The target is a NUDIX hydrolase from Pelagibacterium.

Target sequence: MKPDACSIALFHNLSVFIIQRRYEPFRGLWTLPGGRIEAGESPSECVTRELFEETGFLIEMPRHVLTETIGKGDKRFKLAVFAAIHPFRAPLPSDEIMAWDWTEPDHFAGLETTPNLGKIVRACAAHLEMYDGDL

Starting nanobody, numbered sequentially rather than by an antibody scheme: QVQLQESGGGLVQAGGSLRLSCAASGYTVSTRASGWYRQAPGKEREFVAAILISGSTLYADSVKGRFTISRDNAKNTVYLQMNSLKPEDTAVYYCAAYDTETLEPDYWGQGTQVTVSS

Modelled complex:
């Protein structure tokens, strides 16, 4: 199955890294970093590139957690979601980012987020914890 | 104990090529991400290229298609092949190694000057 875009949940302890988008789609909403997959690029390569371009964060071997269809009708796209553990630090934010934060998912209620952000982040957190136990 | 030493800089005509080398000691280049950064006079240091432990590569938009980062594990060396050079590529080029715990470019070489004449 070929996803159209990718995003990544980066965790440090109980906090996840989120950004506020400057441009459409979802202008002004809080979400995970990510972007569209380029021709010839795997989803893992996409998420690595997009994260670095947007934040300056480097990651190795992100884990694919799920792929979800986002949107409705002819505006639908398939989003591959990855997760990784990352050191707590401030990004070097690109122009695409209005704001950023490391925050616990319980605090999402006070933010305007993209649809399903809390559900997606909780699935990513569960995957990382269950993966450690399954080795 | 991590040490990086750049070489290969110089003066070159626009449209020309140079290959920068970064000899590493105190670690094995395949065990860390490595990068190239540059700093033009009066500007902040900016990212140019990186090669990950996996071998995947990242490039700044301004150099995509013209520059290629690579590494030679046998020589413990990272390279930057710079083709189709432009006057705006003039800068001091720095090799960097990323710290394995913080994932920051914490280790830097002394820099090598690249000057592209028009």
């Amino acid at each position: 199955m070929k996803p159209d875009a990718c995003s990544i949940a980066l965790f440090h302890n109980l906090s996840v890294f989120i950004i506020q988008r400057r441009y459409e789609p979802f202008r002004g909403l809080w979400t995970l970093p990510g972007g569209r997959i380029e021709a010839g690029e795997s989803p893992s390569e996409c998420v690595t590139r997009e994260l670095f371009e947007e934040t300056g964060f480097l990651i190795e071997m992100p884990r694919h957690v799920l792929t979800e269809t986002i949107g409705k009708g002819d505006k639908r796209f398939k989003l591959a979601v990855f997760a990784a553990i990352h050191p707590f630090r401030a990004p070097l934010p690109s122009d695409e980012i209005m704001a950023w934060d490391w925050t616990e998912p319980d605090h999402f209620a006070g933010l305007e987020t993209t649809p399903n952000l809390g559900k997606i982040v909780r699935a990513c957190a569960a995957h990382l914890e269950m993966y450690d136990g399954d080795l | 104990q991590v040490q990086l030493q750049e070489s290969g800089g110089g003066l070159v005509q626009a449209g020309g090529s140079l290959r920068l080398s970064c000899a590493a000691s105190g670690y094995t280049v395949s065990t860390r991400a490595s990068g190239w950064y540059r700093q033009a006079p009066g500007k902040e240091r900016e990212f140019v290229a990186a090669i990950l432990i996996s071998g995947s590569t990242l490039y700044a938009d301004s150099v995509k298609g013209r520059f290629t980062i690579s590494r030679d594990n046998a020589k413990n060396t990272v390279y930057l092949q710079m083709n189709s050079l432009k006057p705006e590529d003039t800068a001091v080029y720095y090799c960097a190694a990323y710290d394995t715990e913080t994932l920051e470019p914490d280790y830097w070489g002394q820099g090598t000057q690249v000057t592209v004449s028009s």

All the structures and binding effects that follow were computed, not measured.

## Candidate 1: I53V and S56M

We begin in the binder's CDR2, where I53V and S56M together gave a large predicted gain. Val53 kept what isoleucine had, resting against target Glu60 with a backbone hydrogen bond. Ser56 had lacked a steady partner, whereas Met56 lay along Glu45, Thr48 and Arg49 of a target helix. That added packing was the likelier cause, although neither substitution was tried alone. This candidate became the reference.

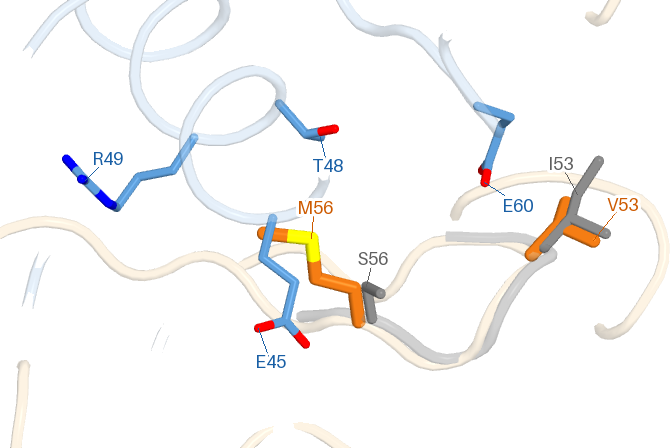
S56M and I53V, with old side chains in gray and new ones in orange, beside target Glu45, Thr48, Arg49 and Glu60 in blue. In every panel, a dashed line is a polar contact in that particular model; the text counts only contacts that most of the models share.

## Candidate 2: L58G and Y98F

Pairing L58G in CDR2 with Y98F in CDR3 brought a large predicted loss. Notice that each chain had a Leu58: the binder's rested on target Arg49 and Phe52, while the target's met binder Tyr98. This candidate could not be placed reliably on the target. Glycine removed a whole hydrophobic side chain and phenylalanine only a hydroxyl, so suspicion fell mainly on L58G.

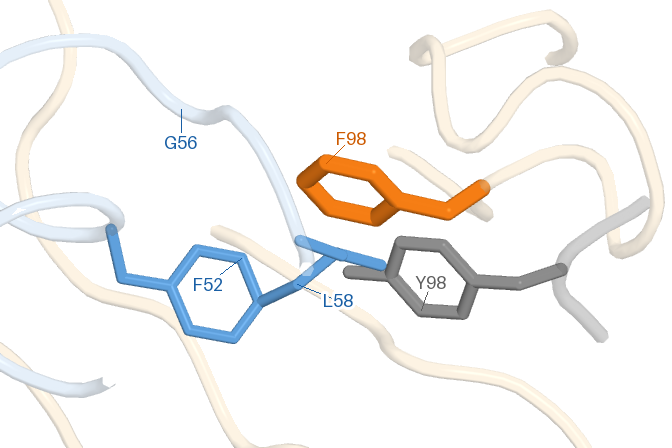
Y98F beside target Phe52, Gly56 and Leu58.

## Candidate 3: S54D and L58I

Within CDR2, S54D and L58I produced a large predicted loss. Ser54 had only grazed target Glu60, and aspartate put a negative charge near that carboxylate. Ile58 kept contact with target Phe52 but let go of Arg49. Charge repulsion, poorer packing or both could have been responsible.

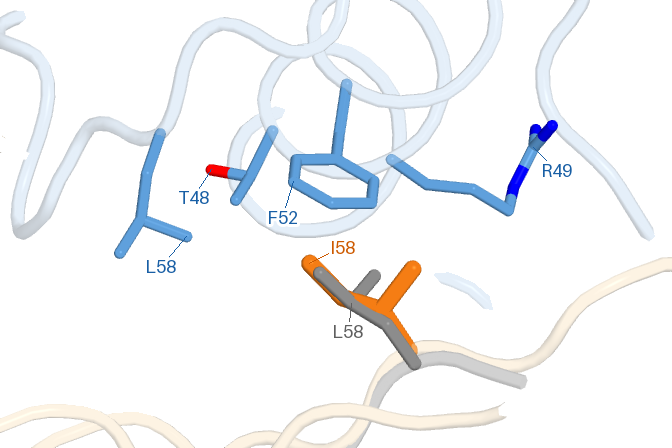
L58I among target Thr48, Arg49, Phe52 and Leu58.

## Candidate 4: E101D and T102I

Over in CDR3, E101D and T102I led to a large predicted loss. Position 101 stayed at the fringe of the interface. Thr102 had made a backbone hydrogen bond to target Arg89, but Ile102 merely brushed Gly56, and binder Leu103 came away from target Pro87. New hydrogen bonds between binder Ser54 and target Glu60 apparently could not make up for a looser CDR3.

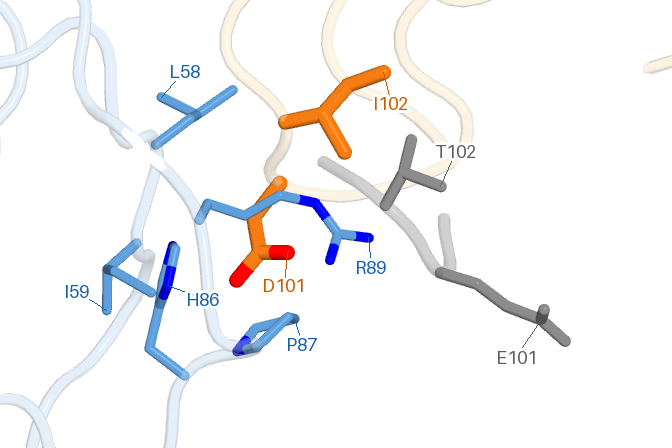
T102I and E101D near target Leu58, Pro87 and Arg89, with the old binder laid onto the new pose.

## Candidate 5: L52M

On its own, the CDR2 substitution L52M gave a predicted loss. Methionine met the same target residues as leucine, Leu58 and Glu60. Elsewhere, binder Ser54 gained a backbone hydrogen bond to Glu60, and binder Leu103 shifted from target Pro87 to Leu58 and Ile59. These contacts offered no clear explanation, though a more flexible side chain may have cost more to hold in place.

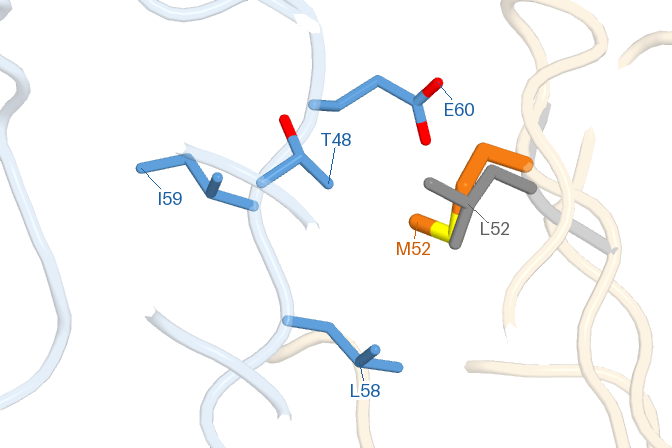
L52M beside target Thr48, Leu58, Ile59 and Glu60.

## Candidate 6: L52F and L58E

With L52F and L58E, both in CDR2, the result was a large predicted loss. The leucines had covered target Leu58 and Glu60, and Arg49 and Phe52, respectively; without them, no trustworthy complex emerged. You might expect glutamate to pair with Arg49, but it also brought charge to a spot against an aromatic ring. Phenylalanine, meanwhile, may have been too bulky.

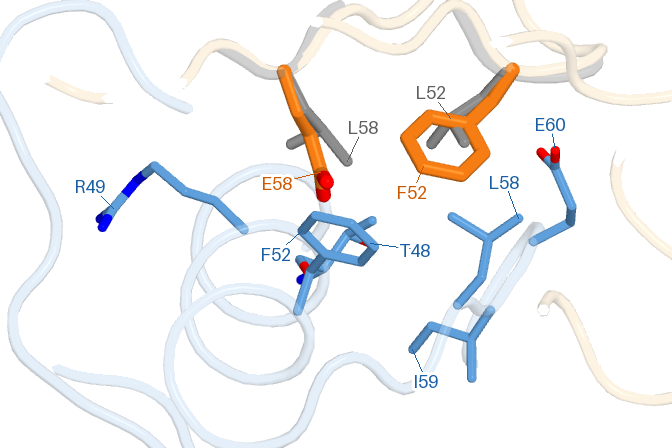
L58E and L52F laid onto the earlier design's pose, near target Arg49, Phe52, Leu58 and Glu60.

## Candidate 7: S54R and L103Q

Combining S54R in CDR2 with L103Q in CDR3 yielded a predicted gain. Where serine had hardly reached the target, Arg54 hydrogen-bonded to Ser44 and Thr48 and made backbone hydrogen bonds with Glu60. Its length and positive charge plausibly suited this polar, acidic patch. Gln103 gave up leucine's packing on target Pro87 and backbone bond to Arg89, only skimming Leu58 and His86. The contacts pointed to arginine without isolating it, and both substitutions entered the reference.

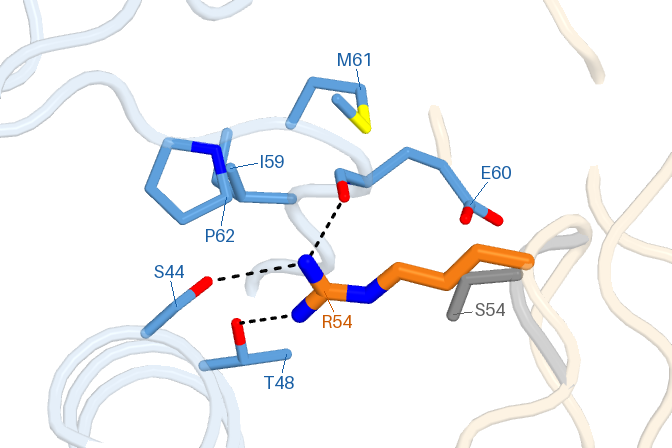
S54R with target Ser44, Thr48 and Ile59 through Pro62.

## Candidate 8: L52N

Back at CDR2 position 52, L52N caused a large predicted loss. Leucine had nestled against target Leu58 and Glu60, and with asparagine the binding pose became uncertain. Because asparagine is similar in shape but polar, this suggested a need for hydrophobic surface, with the methionine result adding that shape mattered too.

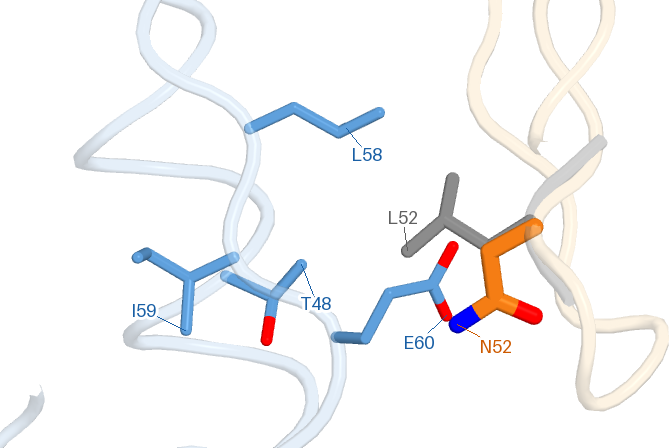
L52N laid onto the earlier design's pose, near target Thr48, Leu58, Ile59 and Glu60.

## Candidate 9: V53N and L58Y

The CDR2 pair V53N and L58Y came out as a large predicted loss. In the reference, Val53 had held target Glu60, and binder Leu58 had spanned target Arg49 and Phe52. No dependable pose showed what replaced those contacts. Tyrosine may have crowded the helix, or asparagine may have packed less well than valine.

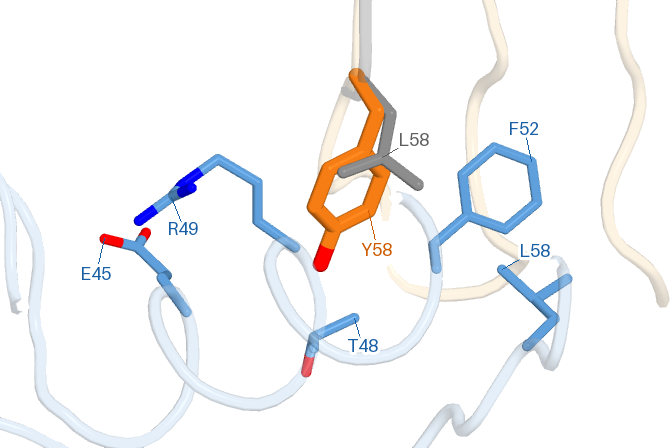
L58Y laid onto the earlier design's pose, by target Glu45, Thr48, Arg49 and Phe52.

## Candidate 10: A33M and Y98R

A33M in CDR1 and Y98R in CDR3 resulted in a large predicted loss. Yet Met33 reached target Phe52 and Leu58, where alanine had made little contact, and Arg98 kept tyrosine's contact with Leu58 while bonding to the Gly56 backbone. Binder Thr100 and Gln103 also found new partners, though binder Glu104 lost its packing and salt bridge with target Arg89. Perhaps that loss, or the cost of putting charge against a leucine, outweighed the additions. New contacts alone were a poor guide here.

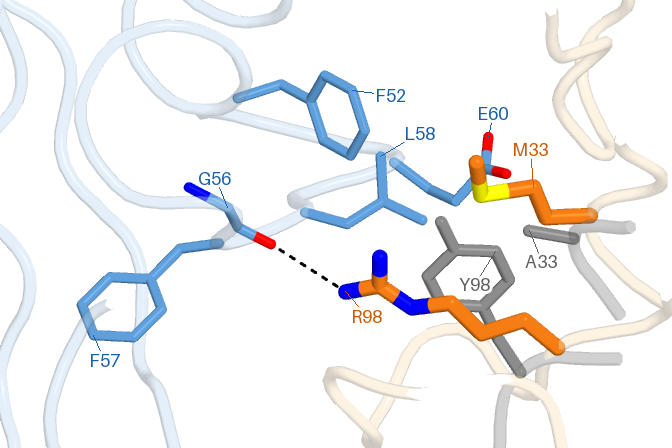
Y98R and A33M facing target Phe52, Gly56, Phe57, Leu58 and Glu60.

## Candidate 11: T102V

For T102V in CDR3, the outcome was a predicted loss. Threonine had lightly touched target Pro87 and Arg89, and valine sat more firmly on Arg89, so the contacts did not explain it. Since isoleucine here had also accompanied a loss, the threonine hydroxyl may have helped the loop's shape or solvation.

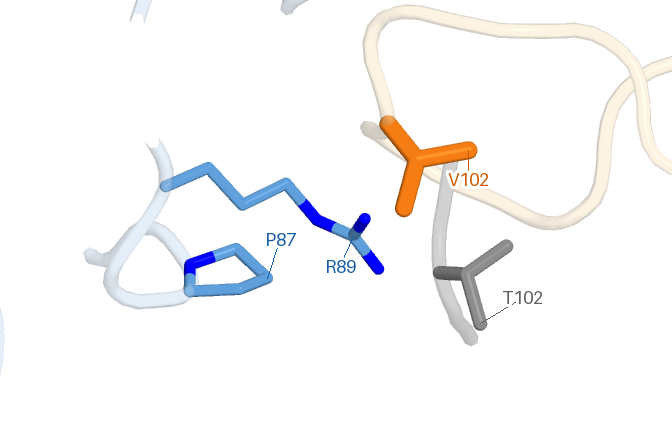
T102V near target Pro87 and Arg89, with the old binder laid onto the new pose.

## Candidate 12: R54M and Y98D

Together, R54M in CDR2 and Y98D in CDR3 gave a large predicted loss. The binder found no convincing position on the target. Methionine could not supply arginine's hydrogen bonds to target Ser44 and Thr48, and aspartate replaced the ring lying on target Leu58 with a short, charged group. Either might have been enough.

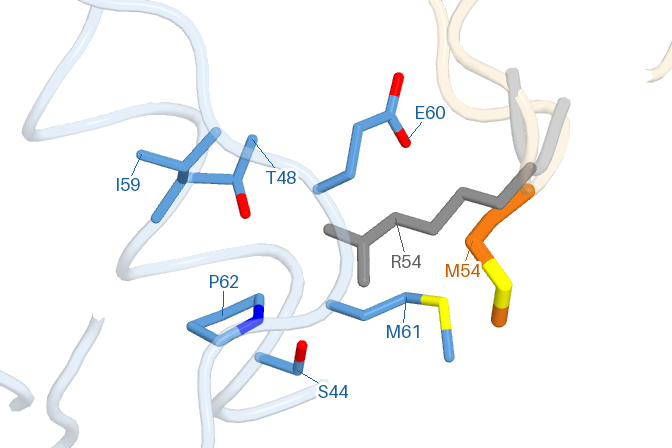
R54M with target Ser44, Thr48 and Ile59 through Pro62.

## Candidate 13: E104W

Further along CDR3, E104W brought a predicted gain. Glutamate had leaned on target Arg89 and formed a salt bridge with it. Tryptophan stayed against Arg89 and spread across Gly56, Phe57 and Leu92. Its neighbor Gln103 now settled onto target His86 and Pro87 and hydrogen-bonded to the Leu58 backbone. Broader packing seemed to outweigh both the Arg89 salt bridge and another lost between framework Lys64 and target Glu53. This became the reference.

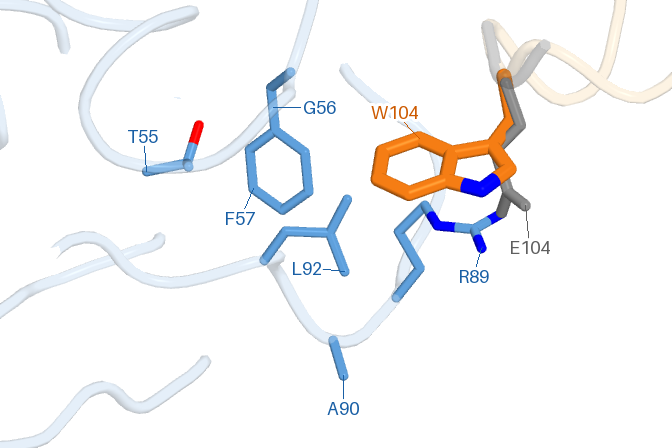
E104W among target Gly56, Phe57, Arg89 and Leu92.

## Candidate 14: Q103N

Next door in CDR3, Q103N led to a predicted loss. Asparagine lacked glutamine's hydrogen bond to the target Leu58 backbone and made only glancing contact with His86 and Pro87. The amide was the same but the side chain one carbon shorter, so reach was probably what mattered.

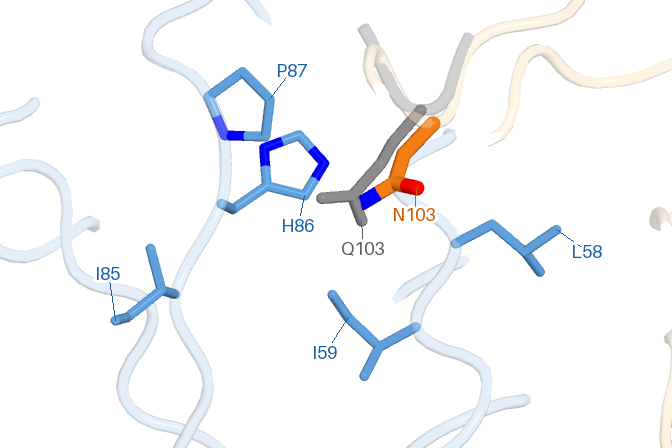
Q103N beside target Leu58, Ile59, His86 and Pro87.

## Candidate 15: L58F and Y98F

Introducing L58F in CDR2 and Y98F in CDR3 produced a large predicted loss. Phe58 kept target Arg49 but traded Phe52 for Thr48, while Phe98 met target Leu58 as tyrosine had. Binder Gln103 lost its hydrogen bond to the target backbone, and relief of the like-charge approach between framework Asp61 and target Glu53 evidently did not compensate. Altered packing at position 58 was a plausible cause, but Y98F could not be cleared.

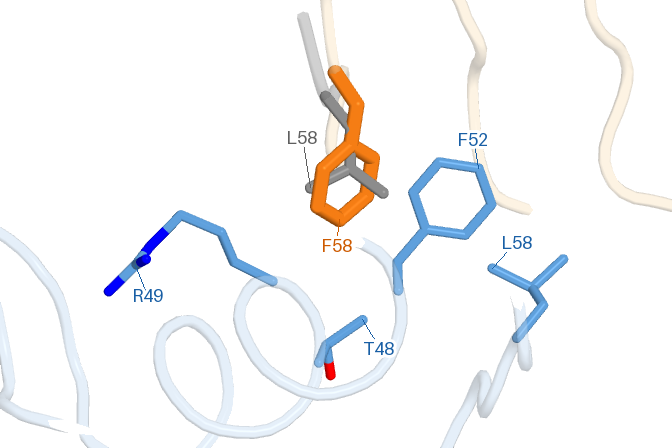
L58F against target Thr48, Arg49, Phe52 and Leu58.

## Candidate 16: L58V

Made alone in CDR2, L58V gave a large predicted loss. Valine scarcely reached leucine's partners, target Arg49 and Phe52. Binder Arg54 also lost its hydrogen bonds to target Ser44 and Thr48 and a backbone bond to Glu60, although binder Lys64 regained its salt bridge and Tyr98 picked up target Phe52. Leucine's length seemed to help seat the surrounding loop.

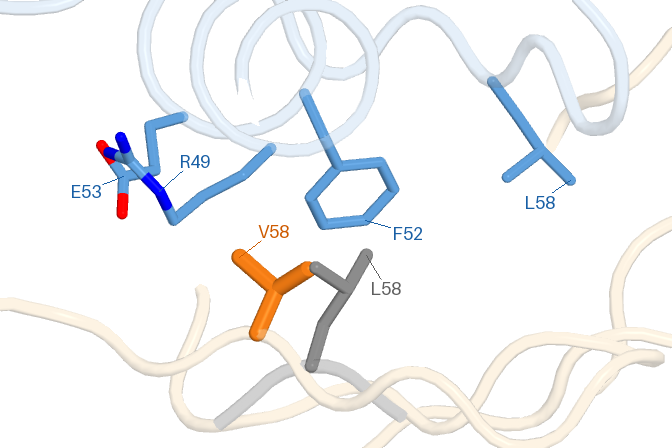
L58V near target Arg49, Phe52, Glu53 and Leu58.

## The overall picture

The best design was candidate 13, carrying I53V, S54R, S56M, L103Q and E104W. It showed a large predicted gain over the start, with a confidently modelled interface.

Final sequence: QVQLQESGGGLVQAGGSLRLSCAASGYTVSTRASGWYRQAPGKEREFVAAILVRGMTLYADSVKGRFTISRDNAKNTVYLQMNSLKPEDTAVYYCAAYDTETQWPDYWGQGTQVTVSS

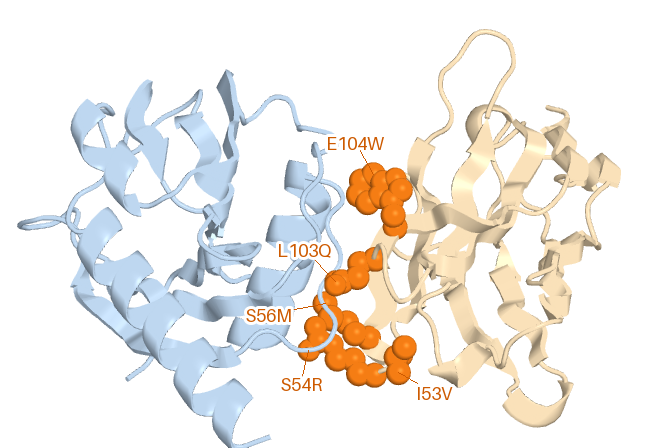
The whole final complex, with the target pale blue, the binder pale orange and side chains that differ from the start as orange spheres.

So what did this target want from a binder? In CDR2, the predictions favored leucine at 52, against target Leu58 and Glu60, and leucine at 58, against target Arg49 and Phe52. Between them, they favored valine at 53 on target Glu60, a long hydrogen-bond donor at 54 reaching Ser44 and Thr48, and methionine at 56 along the helix, though these three came from paired substitutions.

In CDR3, they favored a broad aromatic at 104 over target Phe57, Arg89 and Leu92, glutamine over asparagine at 103, and threonine over valine at 102. Binder Tyr98 on target Leu58 looked worth keeping but was never changed alone, and framework Phe47 on target Phe52 went untested.

The predictions argued against altering the size, shape or polarity of either CDR2 leucine and, less certainly, against an acid at binder position 54 or a charge at 98.